# Minibinder design against a Nocardiopsis rhodophaea RelE/ParE toxin

The target was a type II toxin-antitoxin system RelE/ParE family toxin from Nocardiopsis rhodophaea.

Target sequence: MSDDNPIVYHVAYDSLARKELSRLDKSSARRVHAAVLALAKDPRPRGCRQLKGYPGMWRSRVGGYRVVYRIDDGRLTVLALRVAHRREVFRKY

Starting binder sequence: EELLANMSPDELIKKMKKVKKAIKKNKKNRKYVKFFDDFMILFQAFIPDEEDEENSEENKEYLKKFAKIFDKFLKKFGLEELLLQ

Here is the predicted structure of the unmutated complex.
């Protein structure tokens, strides 16, 4: 065993994603937060999709919610950018 | 408009890429590129997929909202003709 330390990414929330998370009901927020933290050890979980034309940008599902995030493999970081349900995603437009 | 609402997601992404190129060509419109990028990112992130099929009415509402917003962009920049290509 030549490598005892798993690769772990630093996970953070953008200010918009933090606000969006704070607006969810308690149980949904807990589920989403747990899934985002899990990206630290597995930044490309099953069911994630890369966004066409936006390198480093990914989308993952957490129940009826989707998390948009950016991966930087060089810095080992994951930045959660958006947390929303489809019914609410275009509200500000 | 109604044409946008009946397009497949792949067709819409192609049209959105054409609109982005057209916006970038006009210097006075370049400041809107970031806003349009955010819109494209959200569209791709929330496109209905196979796991959303039981929410078919919600899927229709999502696509209607997207089409309405995209139509507003086309009118703002005078790019409606790109829908016909």
């Amino acid at each position: 065993m030549s490598d005892d330390n798993p690769i772990v990414y630093h996970v953070a929330y953008d200010s918009l994603a933090r606000k969006e998370l704070s607006r969810l009901d308690k149980s949904s927020a807990r589920r989403v937060h747990a899934a985002v933290l899990a990206l630290a050890k597995d930044p490309r979980p099953r069911g994630c999709r890369q966004l066409k034309g936006y390198p480093g940008m990914w989308r993952s599902r957490v129940g009826g919610y989707r998390v948009v995030y950016r991966i930087d493999d060089g810095r080992l970081t994951v930045l959660a950018l958006r947390v929303a349900h489809r019914r609410e995603v275009f509200r500000k437009y | 408009e109604e044409l946008l609402a009946n397009m497949s997601p792949d067709e819409l992404i192609k049209k959105m890429k054409k609109v982005k190129k057209a916006i970038k060509k006009n210097k006075k419109n370049r400041k809107y590129v970031k806003f349009f990028d955010d819109f494209m990112i959200l569209f791709q992130a929330f496109i209905p997929d196979e796991e959303d099929e039981e929410n078919s009415e919600e899927n229709k509402e999502y696509l209607k909202k997207f089409a309405k917003i995209f139509d507003k962009f086309l009118k703002k920049f005078g790019l409606e003709e790109l829908l016909l290509q």

All structures and changes in binding described here were predicted by computer, not measured.

## Design 1: A45W/N55S

With A45W/N55S, predicted affinity fell below that of the starting design. Binder A45, in helix 3, had rested against target R59 and made a backbone hydrogen bond to R66, while loop residue N55 had no stable contact. The new complex could not be modelled reliably, possibly because tryptophan crowded the site.

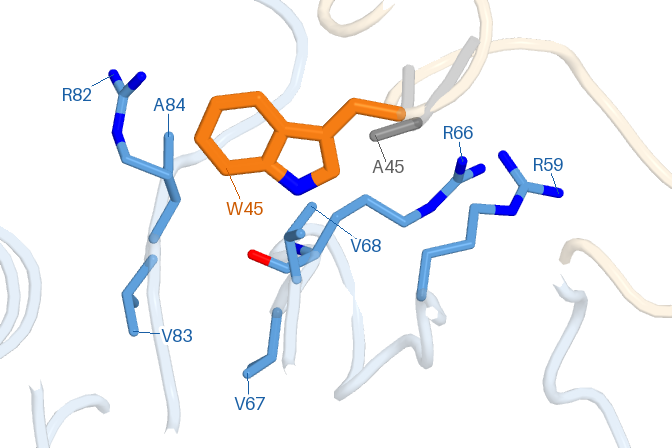
A45W near target R59, R66 and V68, with the old side chain gray, the new one orange and target residues blue. Each close-up shows one of several predicted models, with close polar atoms joined by dashes; the description keeps to bonds found in a majority of the models.

## Design 2: F46Q/E58I

F46Q/E58I left predicted affinity about level. In helix 3, F46 had lain against target R66, A84, H85, R86 and V89; glutamine reached only R86. Position 58, in helix 4, stayed peripheral. New backbone hydrogen bonds from binder Q44, A45 and I47 to target R59 may have offset the lost packing.

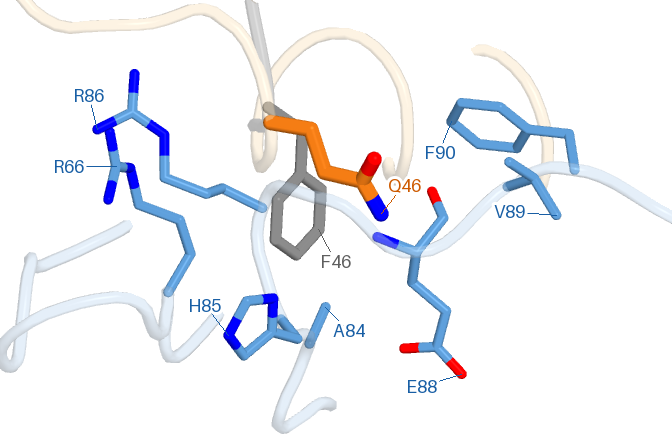
F46Q among target R66, A84, H85, R86 and V89.

## Design 3: F39I/F46Y

F39I/F46Y was predicted to be tolerated, with no clear gain. Tyrosine kept the contacts of F46 and added hydrogen bonds to the target backbone at R66 and A84. The smaller I39 retained target Y93 but lost F90, so the effects may have cancelled.

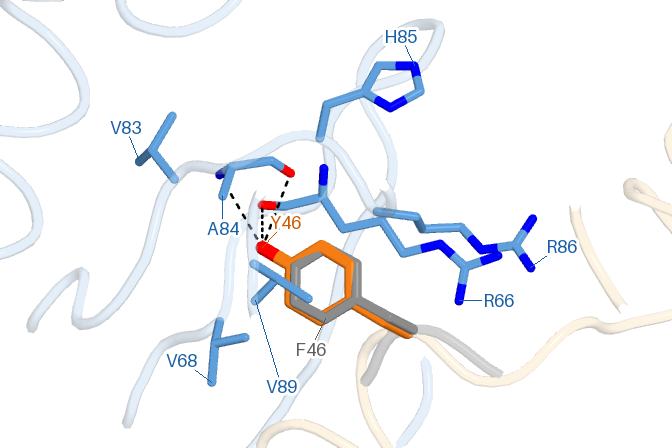
F46Y with target R66, A84, H85, R86 and V89.

## Design 4: I41L/A45Q

Predicted affinity held steady with I41L/A45Q. Leucine at 41, in helix 3, kept target Y54 and M57 but lost L51. Q45 reached target V68 and hydrogen-bonded to the backbone of R66, suggesting that a flexible, neutral polar side chain could fit there.

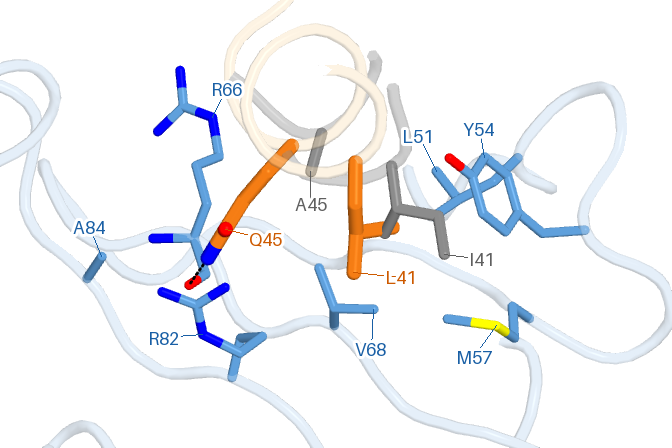
I41L/A45Q with target L51, Y54, M57, R66 and V68.

## Design 5: F43L/A45Y

F43L/A45Y underperformed the starting design in silico. Binder F43 had only grazed target F90, whereas A45 sat directly against R59. No dependable binding arrangement emerged; a rigid ring at 45 was again a plausible cause, though F43L may have contributed.

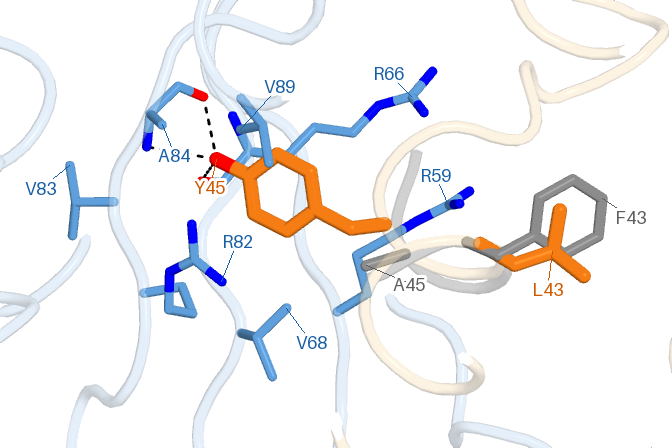
F43L/A45Y near target R59, R66, V68 and V89.

## Design 6: D37Y/A45H

For D37Y/A45H, predicted affinity was lower. The pair replaced the aspartate that hydrogen-bonded to target Y54 and put another ring at 45. The binder's placement became uncertain, so the two effects could not be separated.

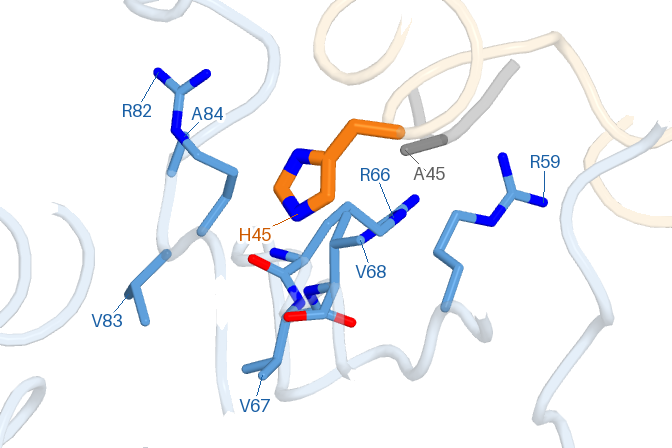
A45H near target R59, R66, V68 and A84.

## Design 7: A5E/F46L

Predicted affinity rose with A5E/F46L, which became the running best. Position 5, in helix 1, made no lasting target contact before or after. Leucine touched the same target residues as F46, so that site evidently did not need an aromatic ring. Binder K65 gained contact with target F90 as F39 lost it. These contacts did not clearly explain the gain.

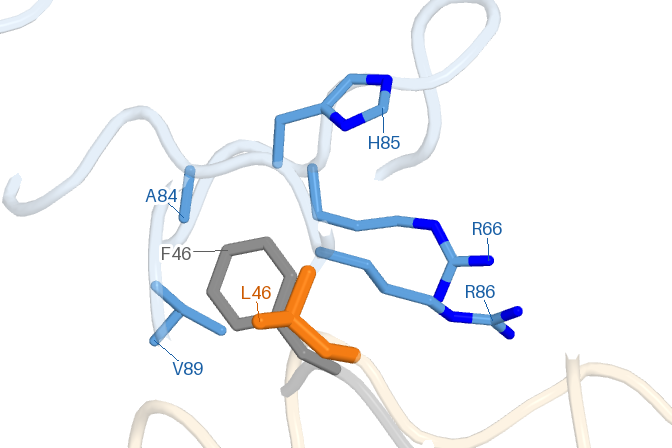
F46L among target R66, A84, H85, R86 and V89.

## Design 8: D49N/E58Q

D49N/E58Q made little difference to predicted affinity. Binder loop residue D49 exchanged its salt bridges to target R59 and R61 for an asparagine hydrogen bond to R59, and binder D52 lost its bridge to R66. Q58 made no stable contact. The loop's remaining acidic residues may have been sufficient.

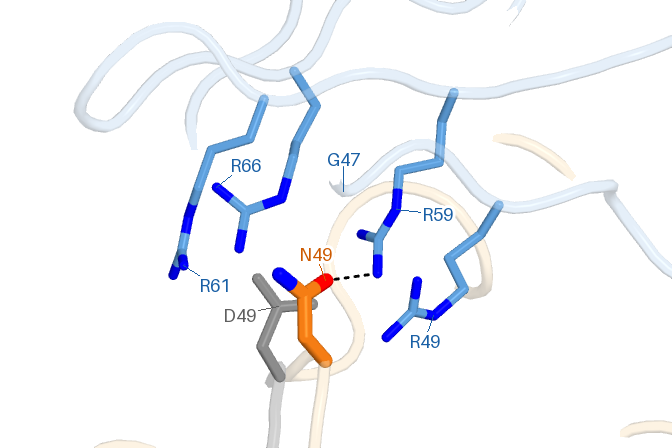
D49N near target R49, R59, R61 and R66.

## Design 9: I41Y/L42Y

With I41Y/L42Y, predicted affinity fell sharply relative to the running best. Binder I41 had nestled among target L51, Y54, M57 and V68, and L42 against R82 and V89. The complex could no longer be predicted with confidence, perhaps because adjacent tyrosines were too bulky for this closely fitted helix face.

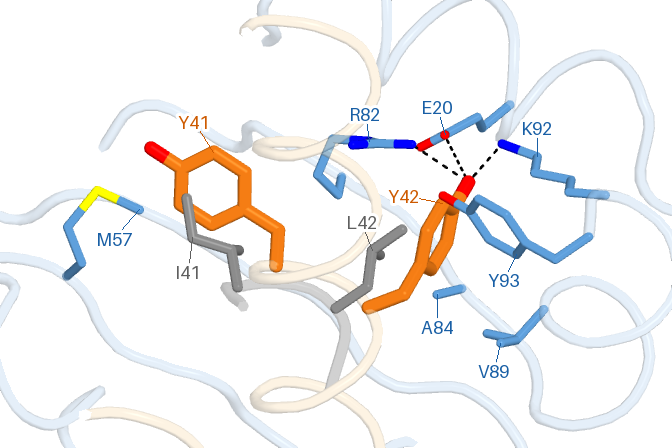
I41Y/L42Y near target M57, R82, V89 and Y93.

## Design 10: A45E/F66H

A45E/F66H was predicted to be severely damaging. It put a charge at the close contact between binder 45 and target R59, and made the helix 4 residue against target F90 more polar. No reliable complex was obtained. Despite the nearby arginines, glutamate may have been costly to bury, and histidine probably suited F90 poorly.

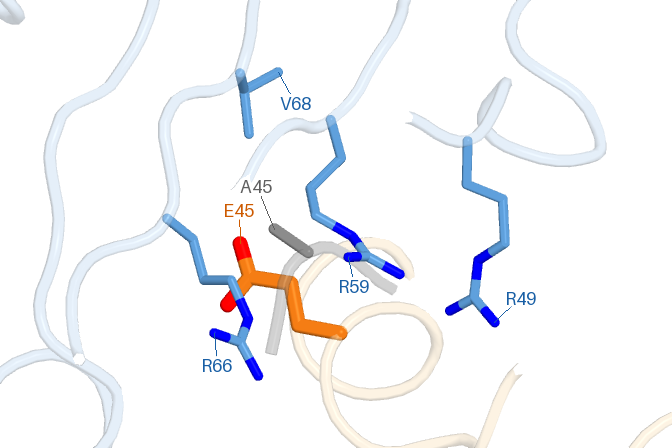
A45E near target R49, R59, R66 and V68.

## Design 11: F35D/M40A

F35D/M40A outperformed the running best in silico and replaced it. Both positions lay in helix 3. Aspartate gave up the contact of F35 with target Y93, while alanine still touched Y54 as M40 had. No new contact accounted for the gain, although extra negative charge may have suited the arginine-rich target.

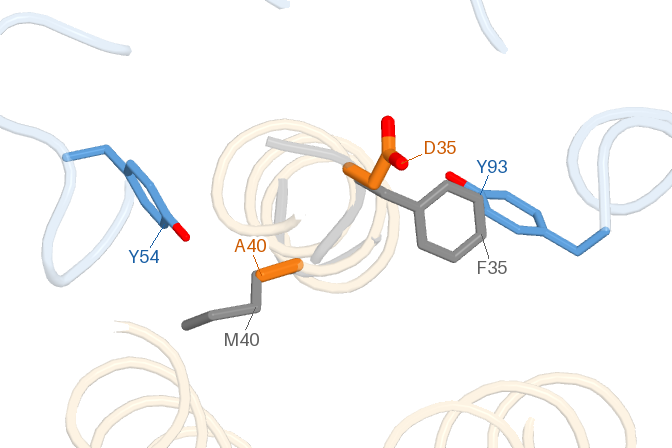
F35D/M40A with target Y54 and Y93.

## Design 12: Q44L/L46I

Predicted affinity decreased with Q44L/L46I. Binder Q44 had touched target L51 and K52 and hydrogen-bonded to the K52 backbone; leucine met L51 and Y54 but could not supply that bond. Isoleucine at 46 gained target F90 while losing R66, A84 and H85. Either change could have been responsible.

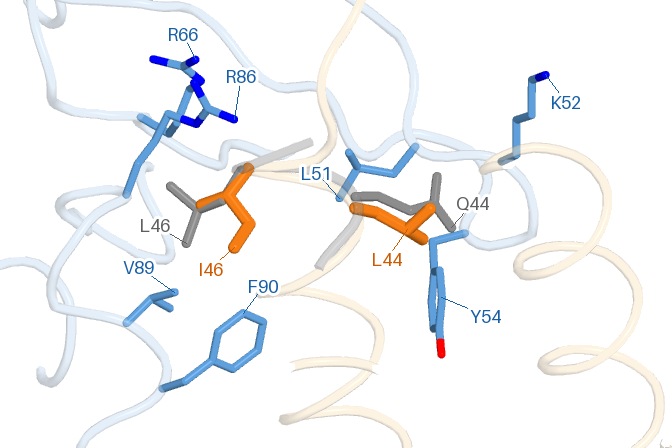
Q44L/L46I with target L51, K52, Y54, R66, R86, V89 and F90.

## Design 13: D37S/I41L

D37S/I41L lowered predicted affinity. S37 no longer leaned on target Y54 and hydrogen-bonded to it through the backbone, while L41 kept the neighbours of I41. Binder A40 also lost Y54, and I13 lost target K52. Since I41L had been tolerated in design 4, the loss of D37 was the likelier cause.

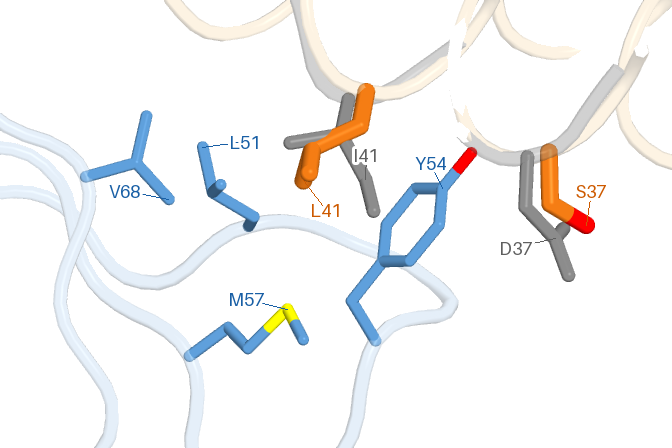
D37S/I41L with target L51, Y54, M57 and V68.

## Design 14: E58L/F66W

Predicted affinity increased with E58L/F66W, making it the running best. L58 had no stable target contact, but the larger ring at 66 covered target V89 as well as F90. Binder D38 gained salt bridges to target R82 and K92, and L42 shifted from V89 to K92. The backbone bond from binder A45 to target R66 and the contact of L46 with H85 were lost. Broader nonpolar coverage and the new charge pairs plausibly outweighed these losses.

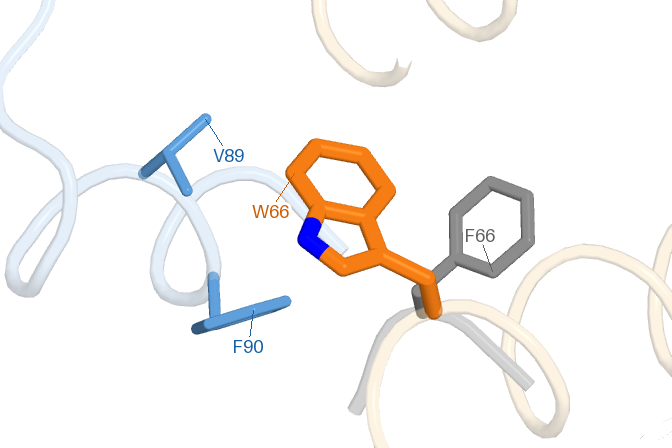
F66W against target V89 and F90.

## Design 15: L42M/A45M

L42M/A45M underperformed the running best in silico. M45 stretched across target R66, V68, R82, V83 and A84, and the binder backbone gained hydrogen bonds to R59. However, M42 lost target K92, and binder D38 lost its salt bridge to R82. Disruption around R82 and K92 may have cost more than the added contacts returned.

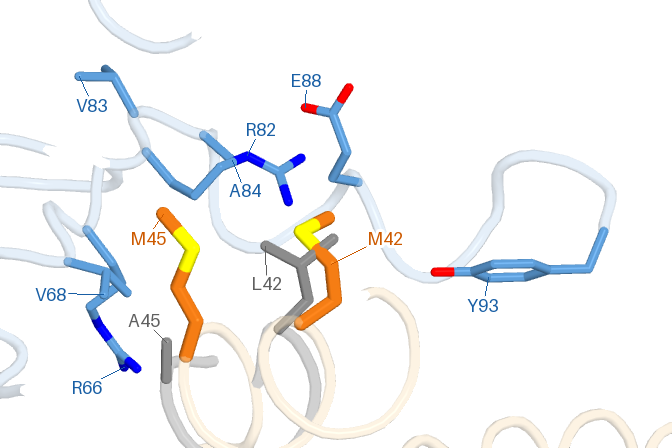
L42M/A45M with target R66, V68, R82, V83 and A84.

## Design 16: I47V/E51D

Predicted affinity was essentially unchanged by I47V/E51D. Both binder loop residues became shorter: position 47 lost its slight contact with target R49 and R86, and position 51 lost its salt bridge to R61. Neither interaction appeared essential.

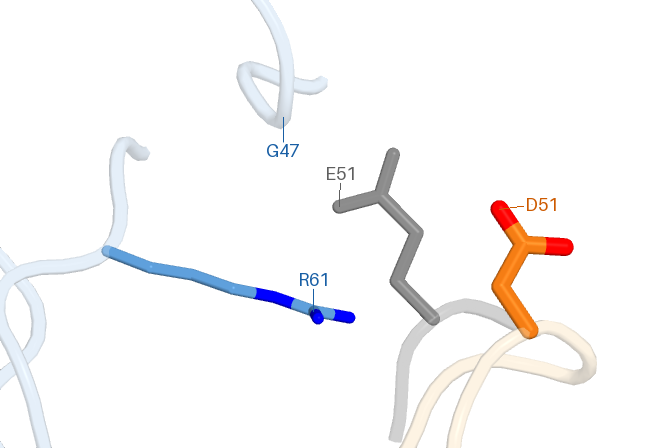
E51D near target G47 and R61.

## Design 17: L42M/Q44L

With L42M/Q44L, predicted affinity was much lower. M42 again lost target K92, and L44 again lacked the hydrogen bond to the K52 backbone. Binder D38 also lost K92, F39 lost Y93, and A45 traded contact with R59 for a backbone bond to R66. Each substitution had appeared in an earlier unfavorable pair, suggesting that both L42 and Q44 mattered.

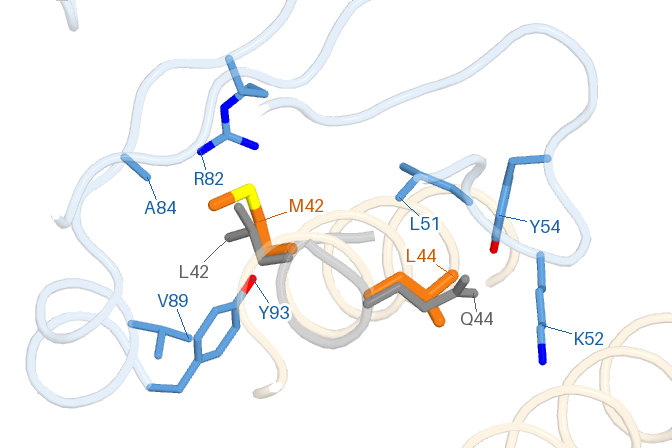
L42M/Q44L with target L51, K52, Y54, R82 and Y93.

## Design 18: K20R/L58D

K20R/L58D was predicted to be tolerated, without improving on the running best. Position 20, in helix 2, only brushed target Y54 with either side chain, and position 58 stayed out of contact. This apparent indifference at 58 hinted that F66W mattered more than E58L in design 14.

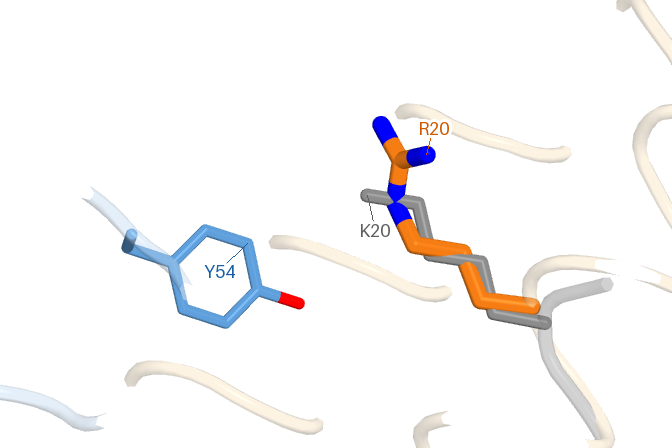
K20R beside target Y54.

## The best design

Design 14 was the best overall. It carried A5E/F35D/M40A/F46L/E58L/F66W, had a confidently modelled interface, and showed much higher predicted affinity than the starting design.

Final binder sequence: EELLENMSPDELIKKMKKVKKAIKKNKKNRKYVKDFDDFAILFQALIPDEEDEENSELNKEYLKKWAKIFDKFLKKFGLEELLLQ

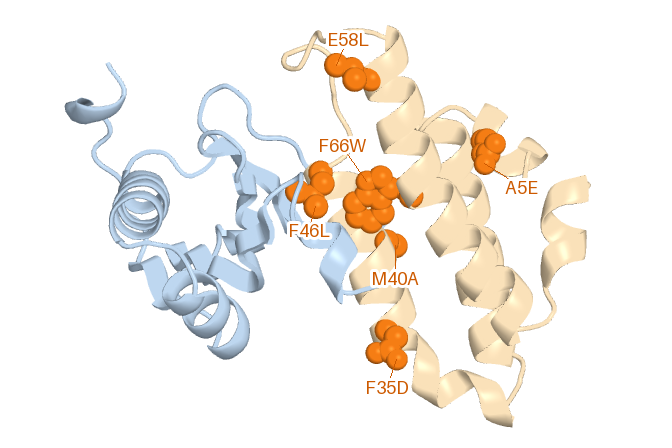
The whole final complex, with the target pale blue, the binder pale orange and side chains that differ from the start as orange spheres.

## What the predictions favored

The predictions favored a closely fitted helix 3 with mid-sized aliphatic side chains: I41 against target L51, Y54, M57 and V68; L42 against R82 and K92; and L46 against R66, A84, R86 and V89. Position 46 also tolerated phenylalanine, tyrosine and glutamine. Alanine was the safest choice at 45, facing target R59, with glutamine the only tolerated alternative tried.

Polar anchors flanked this core: binder D37 bonded to target Y54, Q44 to the K52 backbone, and D38 to R82 and K92. An acidic binder loop complemented target R49, R59, R61, R66 and R86, though individual salt bridges there appeared dispensable. In helix 4, the predictions favored a large aromatic residue at 66 over target V89 and F90, supported by binder Y62, K65 and I69.

The changes to avoid were rings, glutamate or methionine at 45, paired tyrosines at 41 and 42, methionine at 42, and loss of the hydrogen-bonding side chains of D37 or Q44. Histidine at 66 and isoleucine at 46 were also suspect. All substitutions were tried in pairs, so these preferences for single positions remained inferences.